The binder, a nanobody, covered a patch of strands and neighbouring loops on a methylamine utilization protein from Gammaproteobacteria. This surface mixes acidic side chains with hydrophobic ones. All structures and outcomes here came from structure prediction, and none was measured.

Target sequence: MLSKKSVVAGLVMMFVLTNASAADHTIMQNSKSFKLAGSQIEEMTIKAGDTIHFKNEDPFFHNIFSLSDLKTFDLGSYPAGESKAVVFDAAGEVEVECAIHPQMYLLLTVE

Starting nanobody: QVQLQESGGGLVQAGGSLRLSCAASGRTSGIRVMGWFRQAPGKEREFVAAVNWRISQTYYADSVKGRFTISRDNAKNTVFLQMNSLKPEDTAVYYCAGSVGTYRRFNPENIDYWGKGTQVTVSS

Modelled complex:
């Protein structure tokens, strides 16, 4: 009697889980403008799931808010040296402003 | 300098429709919001509708929701107000307005550019 032994070669497929890690961005509020890495900006592109930290680097209060339907928020006023963070989960465009200084404007494109 | 030119006003019977147009000319690149206000005799100028130039977002006064539609043609720097189901209380001078600010500041005190106005009269 010949016993058939089935040898199943187990292929261990190492699945590389590519986690698209959400990024953290820091935008400074300085000289009544939004700055990224020291340069004044009015537009920025980020990925869905990213967080932006808005840091007040002026000697007076700032605010951060948006009336965009995609992401509506008002995080109130905060003094020099403090930060507020916003997570942008949905792809699209969001206008971000300071309620105190109407010249401050940032258009975010979320991909 | 920016100039706003309205057209499309006139006399219409209640229940009728009119389409207003506002063409912006000049240095228009800074405009972020365009829209319409109206003023009836003896009343304050009141908000009607607006459209955000940068994002696809529109805004309406409660009194016109479902009856009026604002739209834009960015290639021509033109905003339209389609007014349906018109009522006698819609009778007013309609003013095109443009602002370099965002919608939050879209009120008469902060409007940067006004048109000359166009009369809309709705008879019963």
């Amino acid at each position: 009697m010949l016993s058939k032994k089935s040898v199943v070669a187990g292929l261990v497929m190492m699945f590389v889980l590519t986690n698209a890690s959400a990024a953290d961005h820091t935008i400074m509020q300085n000289s009544k403008s939004f700055k990224l890495a020291g340069s004044q900006i009015e537009e920025m592109t980020i990925k869905a799931g990213d967080t932006i930290h808005f840091k007040n680097e002026d000697p007076f209060f700032h605010n951060i808010f948006s009336l965009s339907d995609l992401k509506t928020f008002d995080l109130g006023s905060y003094p020099a040296g403090e930060s507020k963070a916003v997570v942008f989960d949905a792809a699209g465009e969001v206008e971000v402003e300071c309620a105190i200084h109407p010249q401050m404007y940032l258009l975010l494109t979320v991909e | 300098q920016v100039q706003l030119q309205e057209s499309g006003g006139g006399l219409v019977q209640a229940g009728g429709s009119l389409r207003l147009s506002c063409a912006a000319s000049g240095r228009t690149s800074g405009i972020r919001v365009m829209g319409w206000f109206r003023q009836a005799p003896g009343k304050e100028r009141e908000f009607v509708a607006a459209v955000n130039w940068r994002i696809s977002q529109t805004y309406y006064a409660d009194s016109v929701k479902g009856r009026f539609t604002i739209s834009r043609d960015n290639a021509k720097n033109t905003v339209f107000l389609q007014m349906n189901s018109l009522k006698p209380e819609d009778t007013a001078v309609y003013y095109c307005a443009g602002s370099v600010g965002t919608y939050r500041r879209f009120n008469p005190e902060n409007i940067d550019y006004w048109g000359k106005g166009t009369q809309v009269t709705v008879s019963s």

Numbering is sequential along each chain rather than following an antibody scheme. Residues belong to the binder unless marked as the target's.

## Variant 1: Arg104Ala

Arg104, in CDR3, lay against the target's Phe65 and Ala99. Substituting alanine gave a design superior by the score, and it was carried forward. Ala104 still touched target Phe65, and Tyr103 gained target Leu67, although Arg32 lost its salt bridge to target Glu42 and Ile55 left target Ser68. A small nonpolar residue may suit this hydrophobic spot better than a long, charged one.

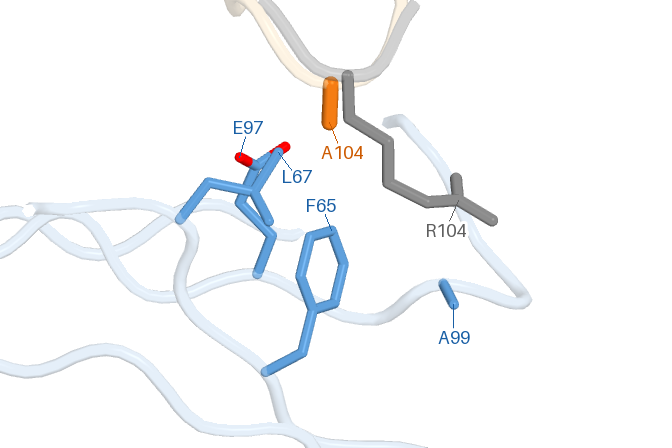
Arg104Ala near target Phe65 and Ala99, with the old side chain gray, the new one orange and target residues blue. In every panel, a dashed line is a polar contact in that particular model; the text goes by what most predictions agree on, which may be fewer bonds.

## Variant 2: Asn52Ser/Arg105Trp

Asn52, in CDR2, hydrogen-bonded to target Glu95, while Arg105, in CDR3, rested on target Pro102. The pair proved superior by the score and was kept. Ser52 preserved the hydrogen bond, and Trp105 made no lasting contact. The pose shifted: Arg32 regained its salt bridge, Ile55 reached target Leu107 and Tyr59 reached target Leu67, while Gln57, Thr102 and Tyr103 each lost a contact. The new seating may explain the gain, but neither substitution can be credited alone.

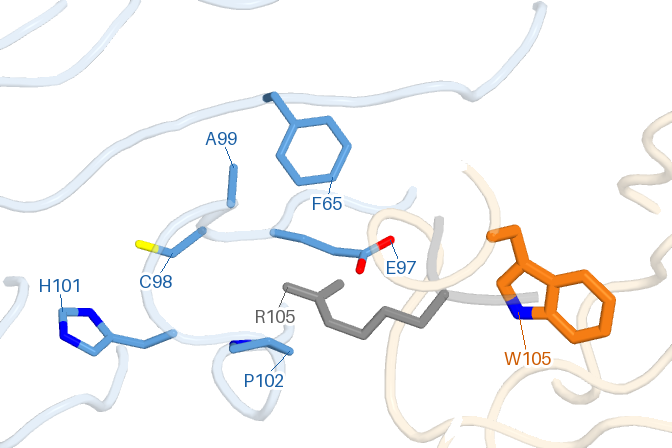
Arg105Trp near target Phe65, Ala99 and Pro102.

## Variant 3: Ile55Asn/Tyr103Trp

Ile55, in CDR2, sat against the target's Glu93, Glu95 and Leu107, and Tyr103, in CDR3, against its Phe65 and Ala99. This variant was far inferior by the score and was dropped. The nanobody could not be placed reliably. Asparagine may have weakened the nonpolar packing, or tryptophan may have been too large.

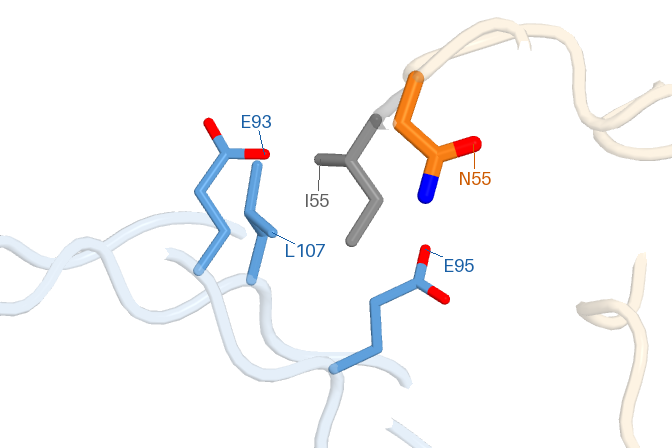
Ile55Asn beside target Glu93, Glu95 and Leu107.

## Variant 4: Trp53Val

Trp53, in CDR2, had no consistent contact with the target. With valine there, the design was superior by the score and became the best so far. Val53 made no consistent contact either, so the contacts do not explain the gain.

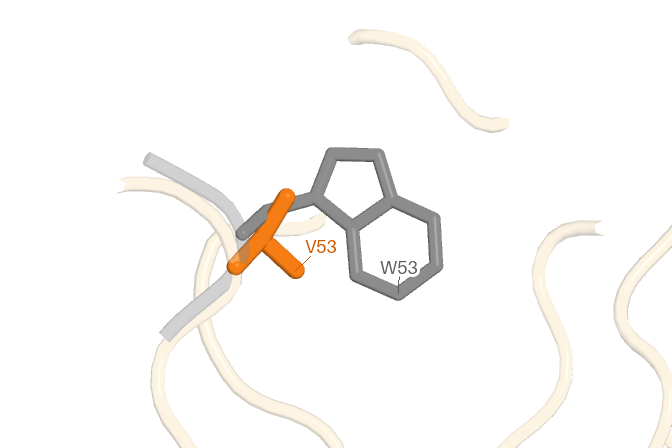
Trp53Val, with no target residue close enough to draw.

## Variant 5: Ser99Gly/Gly101Phe

In CDR3, Ser99 had no stable hold on the target, and Gly101 only grazed target Glu97. By the score, the result was far inferior, and it was discarded. Phe101 met target Pro102, and other CDR3 contacts formed, but Thr102 lost its backbone hydrogen bond to target Glu97, Tyr103 left target Phe65 and Phe106 left target Leu67. The loop appears to have traded a favorable arrangement for a poorer one.

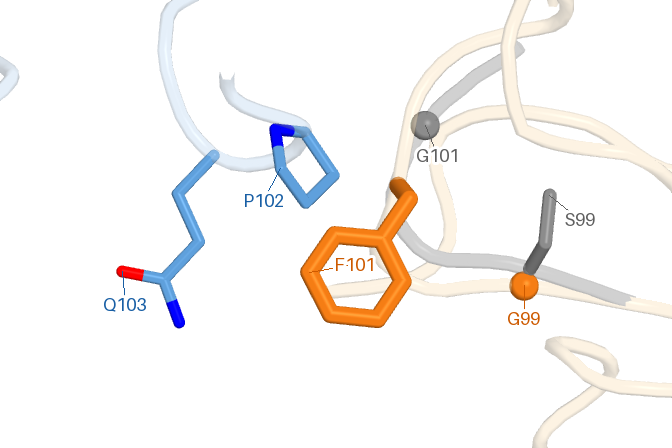
Ser99Gly/Gly101Phe near target Pro102 and Gln103, with the old binder laid onto the new pose.

## Variant 6: Tyr59Arg/Tyr103Phe

Tyr59, in CDR2, leaned on target Leu67, and Tyr103 on target Phe65 and Ala99. The variant came out far inferior by the score and was set aside. Arg59 formed a salt bridge with target Asp69 and a hydrogen bond to the backbone of target Leu67, but the pose moved and Phe103 merely brushed that leucine. Thr102 lost its backbone bond and Phe106 its packing. The added charge pair apparently could not make up for these losses.

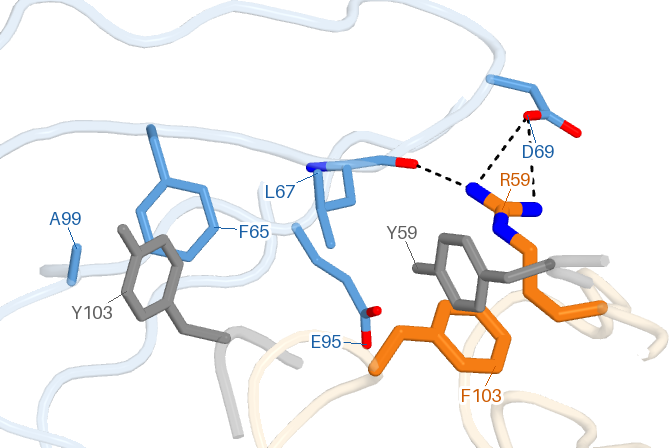
Tyr59Arg/Tyr103Phe near target Phe65, Leu67, Asp69 and Ala99.

## Variant 7: Gln57Thr/Phe106Ile

Gln57, in CDR2, lay along the target's Ser68 and Asp69, hydrogen-bonding to both the backbone and side chain of the aspartate. Phe106, in CDR3, touched target Leu67. Far inferior by the score, this pair was rejected. No dependable pose emerged, perhaps because both residues on this target loop had been shortened at once.

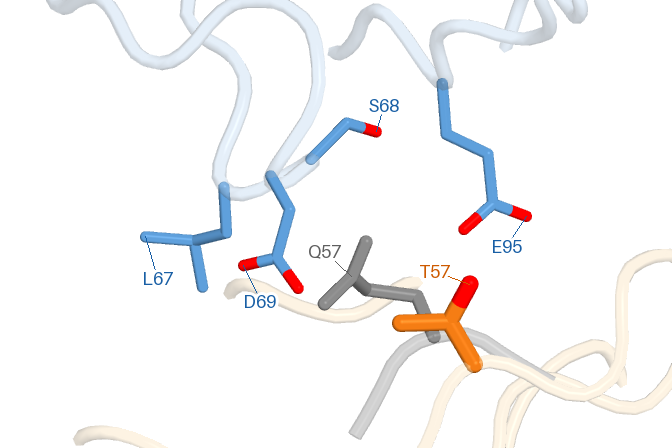
Gln57Thr beside target Leu67, Ser68 and Asp69.

## Variant 8: Val33Leu/Tyr103Ile

Val33, in CDR1, made no regular target contact, whereas Tyr103 covered target Phe65 and Ala99. The design was far inferior by the score and went no further. Leu33 also stayed off the target. Ile103 moved to target Leu67 and made a backbone hydrogen bond to target Glu97, while Thr102 and Phe106 lost their equivalent contacts. Isoleucine may be a poor stand-in for the flat ring, though Leu33 could share the blame.

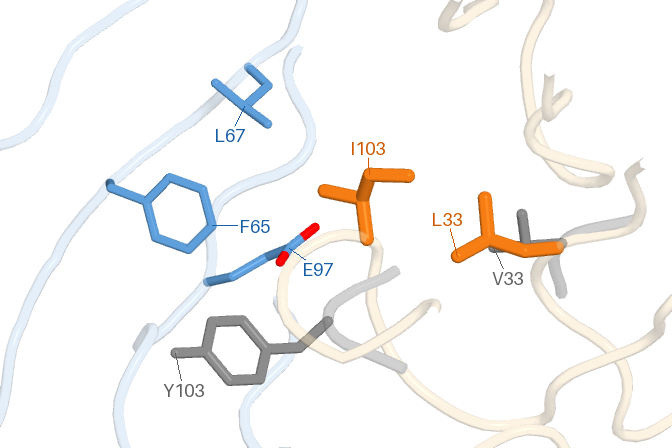
Val33Leu/Tyr103Ile near target Phe65, Leu67 and Glu97, with the old binder laid onto the new pose.

## Variant 9: Ser99Gly

Ser99, which lacked a stable target contact, was now changed alone. Glycine was inferior by the score, so serine stayed. No contact changed to explain this, although glycine might loosen CDR3. The larger drop in variant 5 suggests that Phe101 carried a cost of its own.

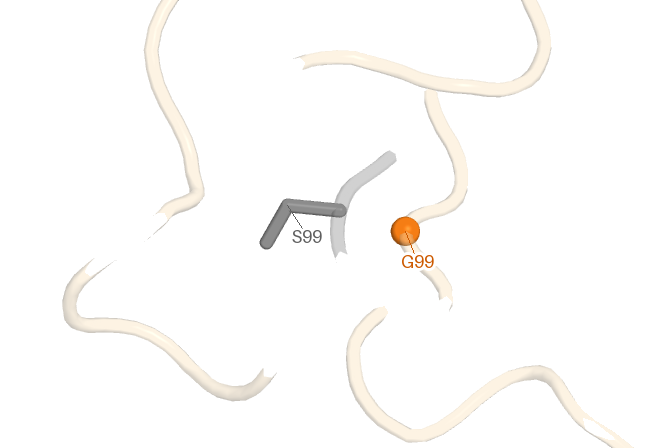
Ser99Gly, with no target residue near enough to show.

## Variant 10: Gln57Lys

Gln57 held target Asp69 through two kinds of hydrogen bond. Lysine was far inferior by the score and was not kept. The prediction settled on no clear pose. Although lysine complements aspartate in charge, it cannot both donate and accept hydrogen bonds as an amide can, which may matter here.

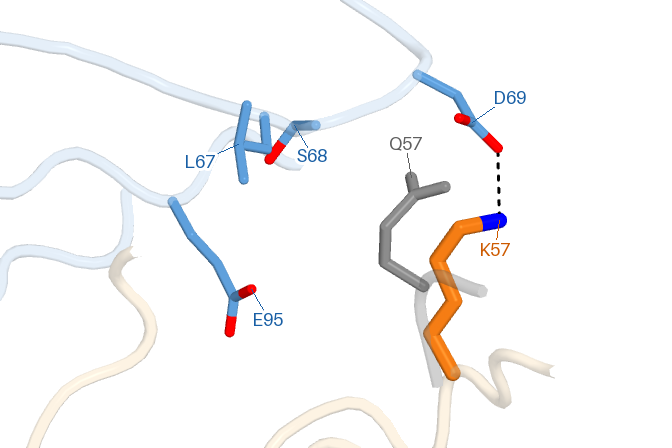
Gln57Lys beside target Ser68 and Asp69.

## Variant 11: Gly101Arg

Gly101 sat at the edge of contact with target Glu97. Arginine made the design far inferior by the score, and glycine was retained. Arg101 lay on target Pro102 without forming a salt bridge, and Tyr59 lost target Leu67. The loop may need glycine's small size or backbone freedom.

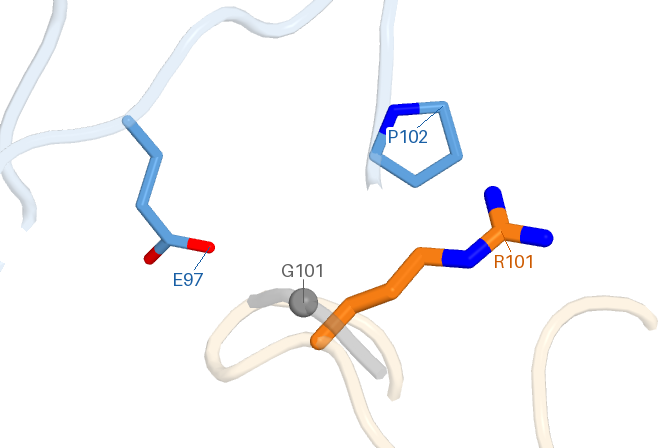
Gly101Arg near target Glu97 and Pro102.

## Variant 12: Gln57Asn

Asparagine kept the amide that Gln57 presented to target Ser68 and Asp69, on a chain one carbon shorter. By the score it was far inferior, and it was abandoned. Asn57 scarcely reached either residue, suggesting that length matters as well as chemistry.

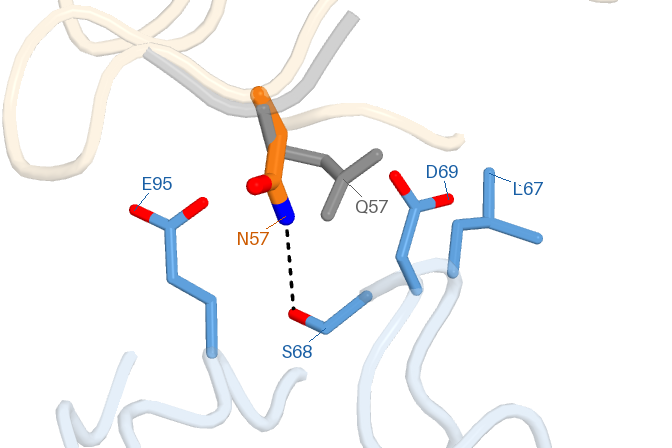
Gln57Asn next to target Ser68 and Asp69.

## Variant 13: Tyr59Leu/Tyr103His

These two tyrosines covered the target's Leu67, Phe65 and Ala99 between them. Their replacement proved far inferior by the score and was dropped. The binding position became uncertain. Smaller side chains may have covered the patch poorly, but their effects could not be separated.

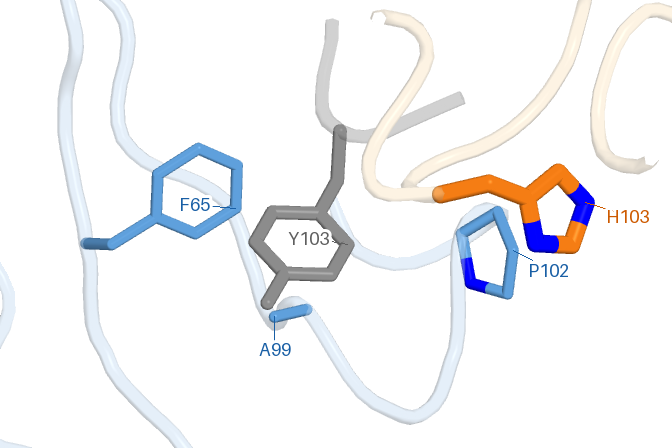
Tyr103His near target Phe65, Ala99 and Pro102, with the variant laid onto the earlier design's pose.

## Variant 14: Gln57Thr

Gln57, the partner of target Ser68 and Asp69, became threonine, this time with Phe106 intact. The outcome was far inferior by the score, so glutamine remained. Thr57 kept no lasting contact, probably because it was too short. This substitution thus did harm even without Phe106Ile.

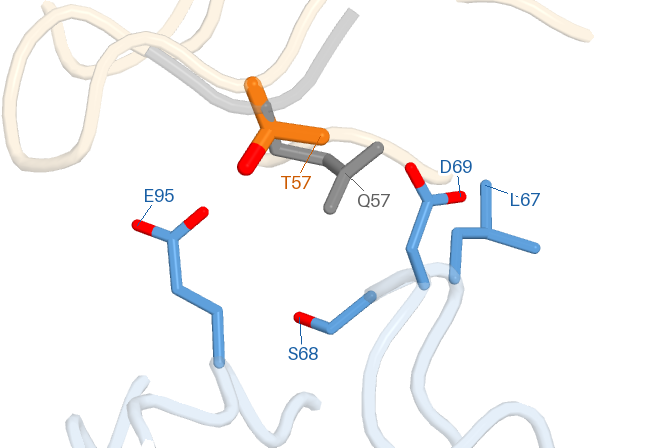
Gln57Thr near target Leu67, Ser68 and Asp69.

## Variant 15: Ser52His/Thr102Arg

Ser52 hydrogen-bonded to target Glu95. Thr102, in CDR3, nestled against target Glu97 and bonded to it through backbone and side chain. The pair was far inferior by the score and was discarded. No trustworthy pose was found, possibly because larger residues could not fit where small hydroxyl groups had met the glutamates.

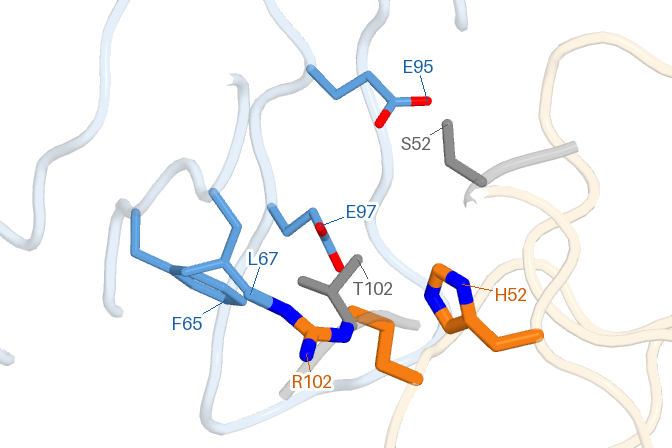
Ser52His/Thr102Arg near target Glu95 and Glu97.

## Variant 16: Arg54Gly/Thr102Ile

Arg54, in CDR2, formed a salt bridge with target Glu43, and Thr102 gripped target Glu97. This design was inferior by the score and was not adopted. Gly54 only skimmed target Glu95 and Tyr105. Ile102 kept the backbone hydrogen bond and packed against target Phe65 and Leu67, which may have partly offset the lost salt bridge and hydroxyl bond.

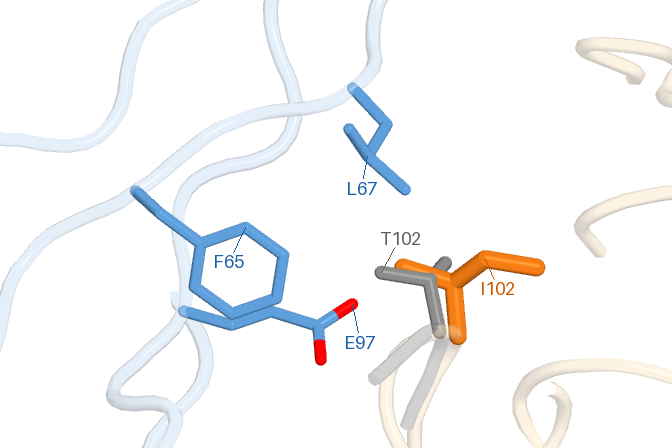
Thr102Ile among target Phe65, Leu67 and Glu97.

## Variant 17: Gly101Tyr

Gly101 made only glancing contact with target Glu97. Tyrosine in its place was far inferior by the score and was rejected. Tyr101 reached target Pro102 and Gln103, so lost contacts do not explain the drop. As with phenylalanine and arginine, bulk here may have strained the loop.

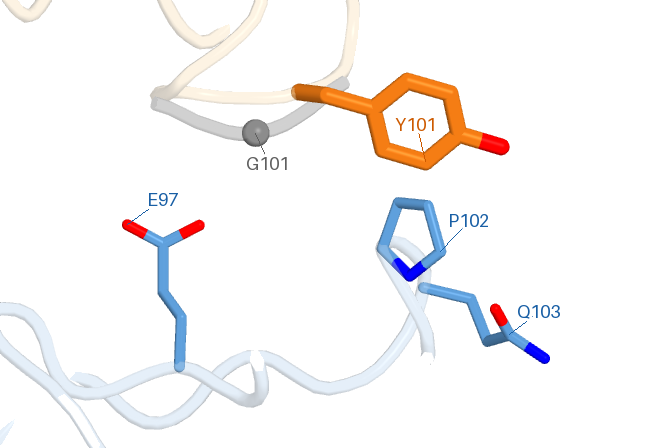
Gly101Tyr near target Glu97, Pro102 and Gln103.

## Variant 18: Ile55His

Ile55 lay across the target's Glu93, Glu95 and Leu107. Histidine turned out far inferior by the score, leaving isoleucine in place. The complex had no convincing pose. Together with the asparagine in variant 3, this suggests a preference for nonpolar packing against the leucine and the glutamates' carbon stems.

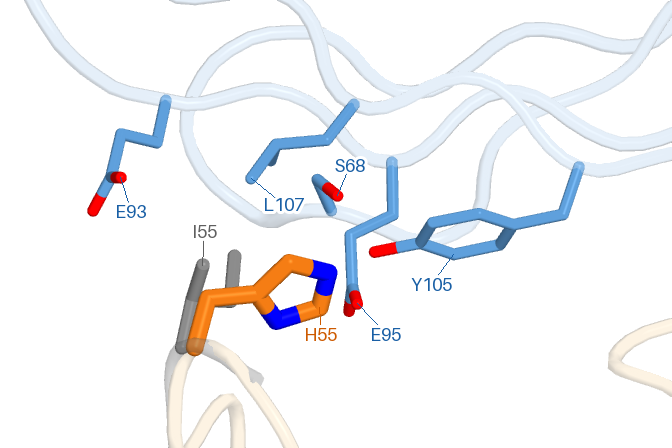
Ile55His near target Glu93, Glu95 and Leu107, with the variant laid onto the earlier design's pose.

## Variant 19: Arg32Phe/Arg54Asn

Arg32, in CDR1, paired with target Glu42 and rested on target Tyr105, while Arg54 paired with target Glu43. Replacing both was far inferior by the score, and the variant was dropped. The nanobody's placement was unresolved, plausibly because both salt bridges had been removed together.

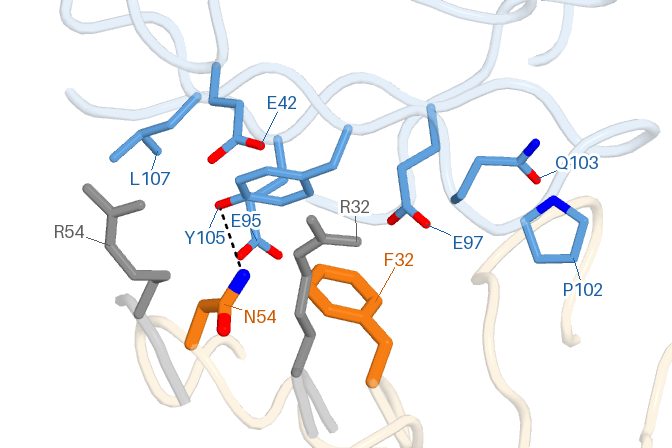
Arg32Phe/Arg54Asn near target Glu42 and Tyr105.

## The resulting design

Variant 4 was the best overall, carrying Asn52Ser/Trp53Val/Arg104Ala/Arg105Trp. It was far superior to the start by the score, and its interface was predicted with confidence.

Final sequence: QVQLQESGGGLVQAGGSLRLSCAASGRTSGIRVMGWFRQAPGKEREFVAAVSVRISQTYYADSVKGRFTISRDNAKNTVFLQMNSLKPEDTAVYYCAGSVGTYAWFNPENIDYWGKGTQVTVSS

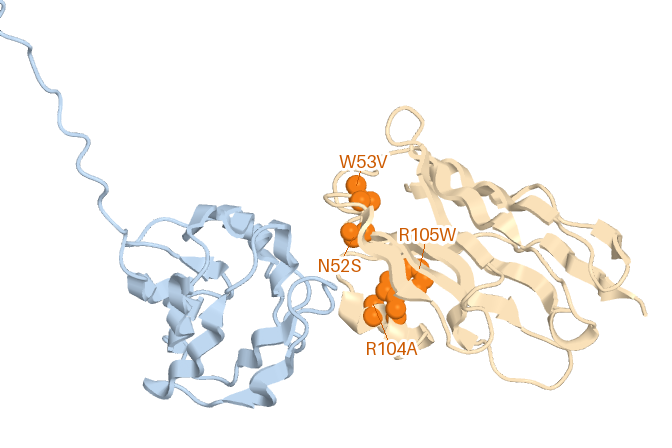
The whole final complex, with the target pale blue, the binder pale orange and side chains that differ from the start as orange spheres.

## What this target wants

The predictions favor arginines at binder positions 32 and 54 for the target's Glu42 and Glu43, and small hydroxyl residues at 52 and 102 for its Glu95 and Glu97. They favor aromatic rings at 59, 103 and 106 over the target's Phe65, Leu67 and Ala99. These preferences rest on paired substitutions, so individual contributions remain uncertain.

Single substitutions gave firmer evidence for a full-length glutamine at 57 facing target Asp69, nonpolar isoleucine at 55 against target Leu107, serine at 99 and glycine at 101. Smaller residues were preferred at 53 and 104, although neither held the target in the final model.

The predictions argue against bulk at 101, shorter side chains or lysine at 57, and polar residues at 55. Despite the target's acidity, no variant that added arginine or lysine helped, and new contacts were no guarantee of better predicted binding.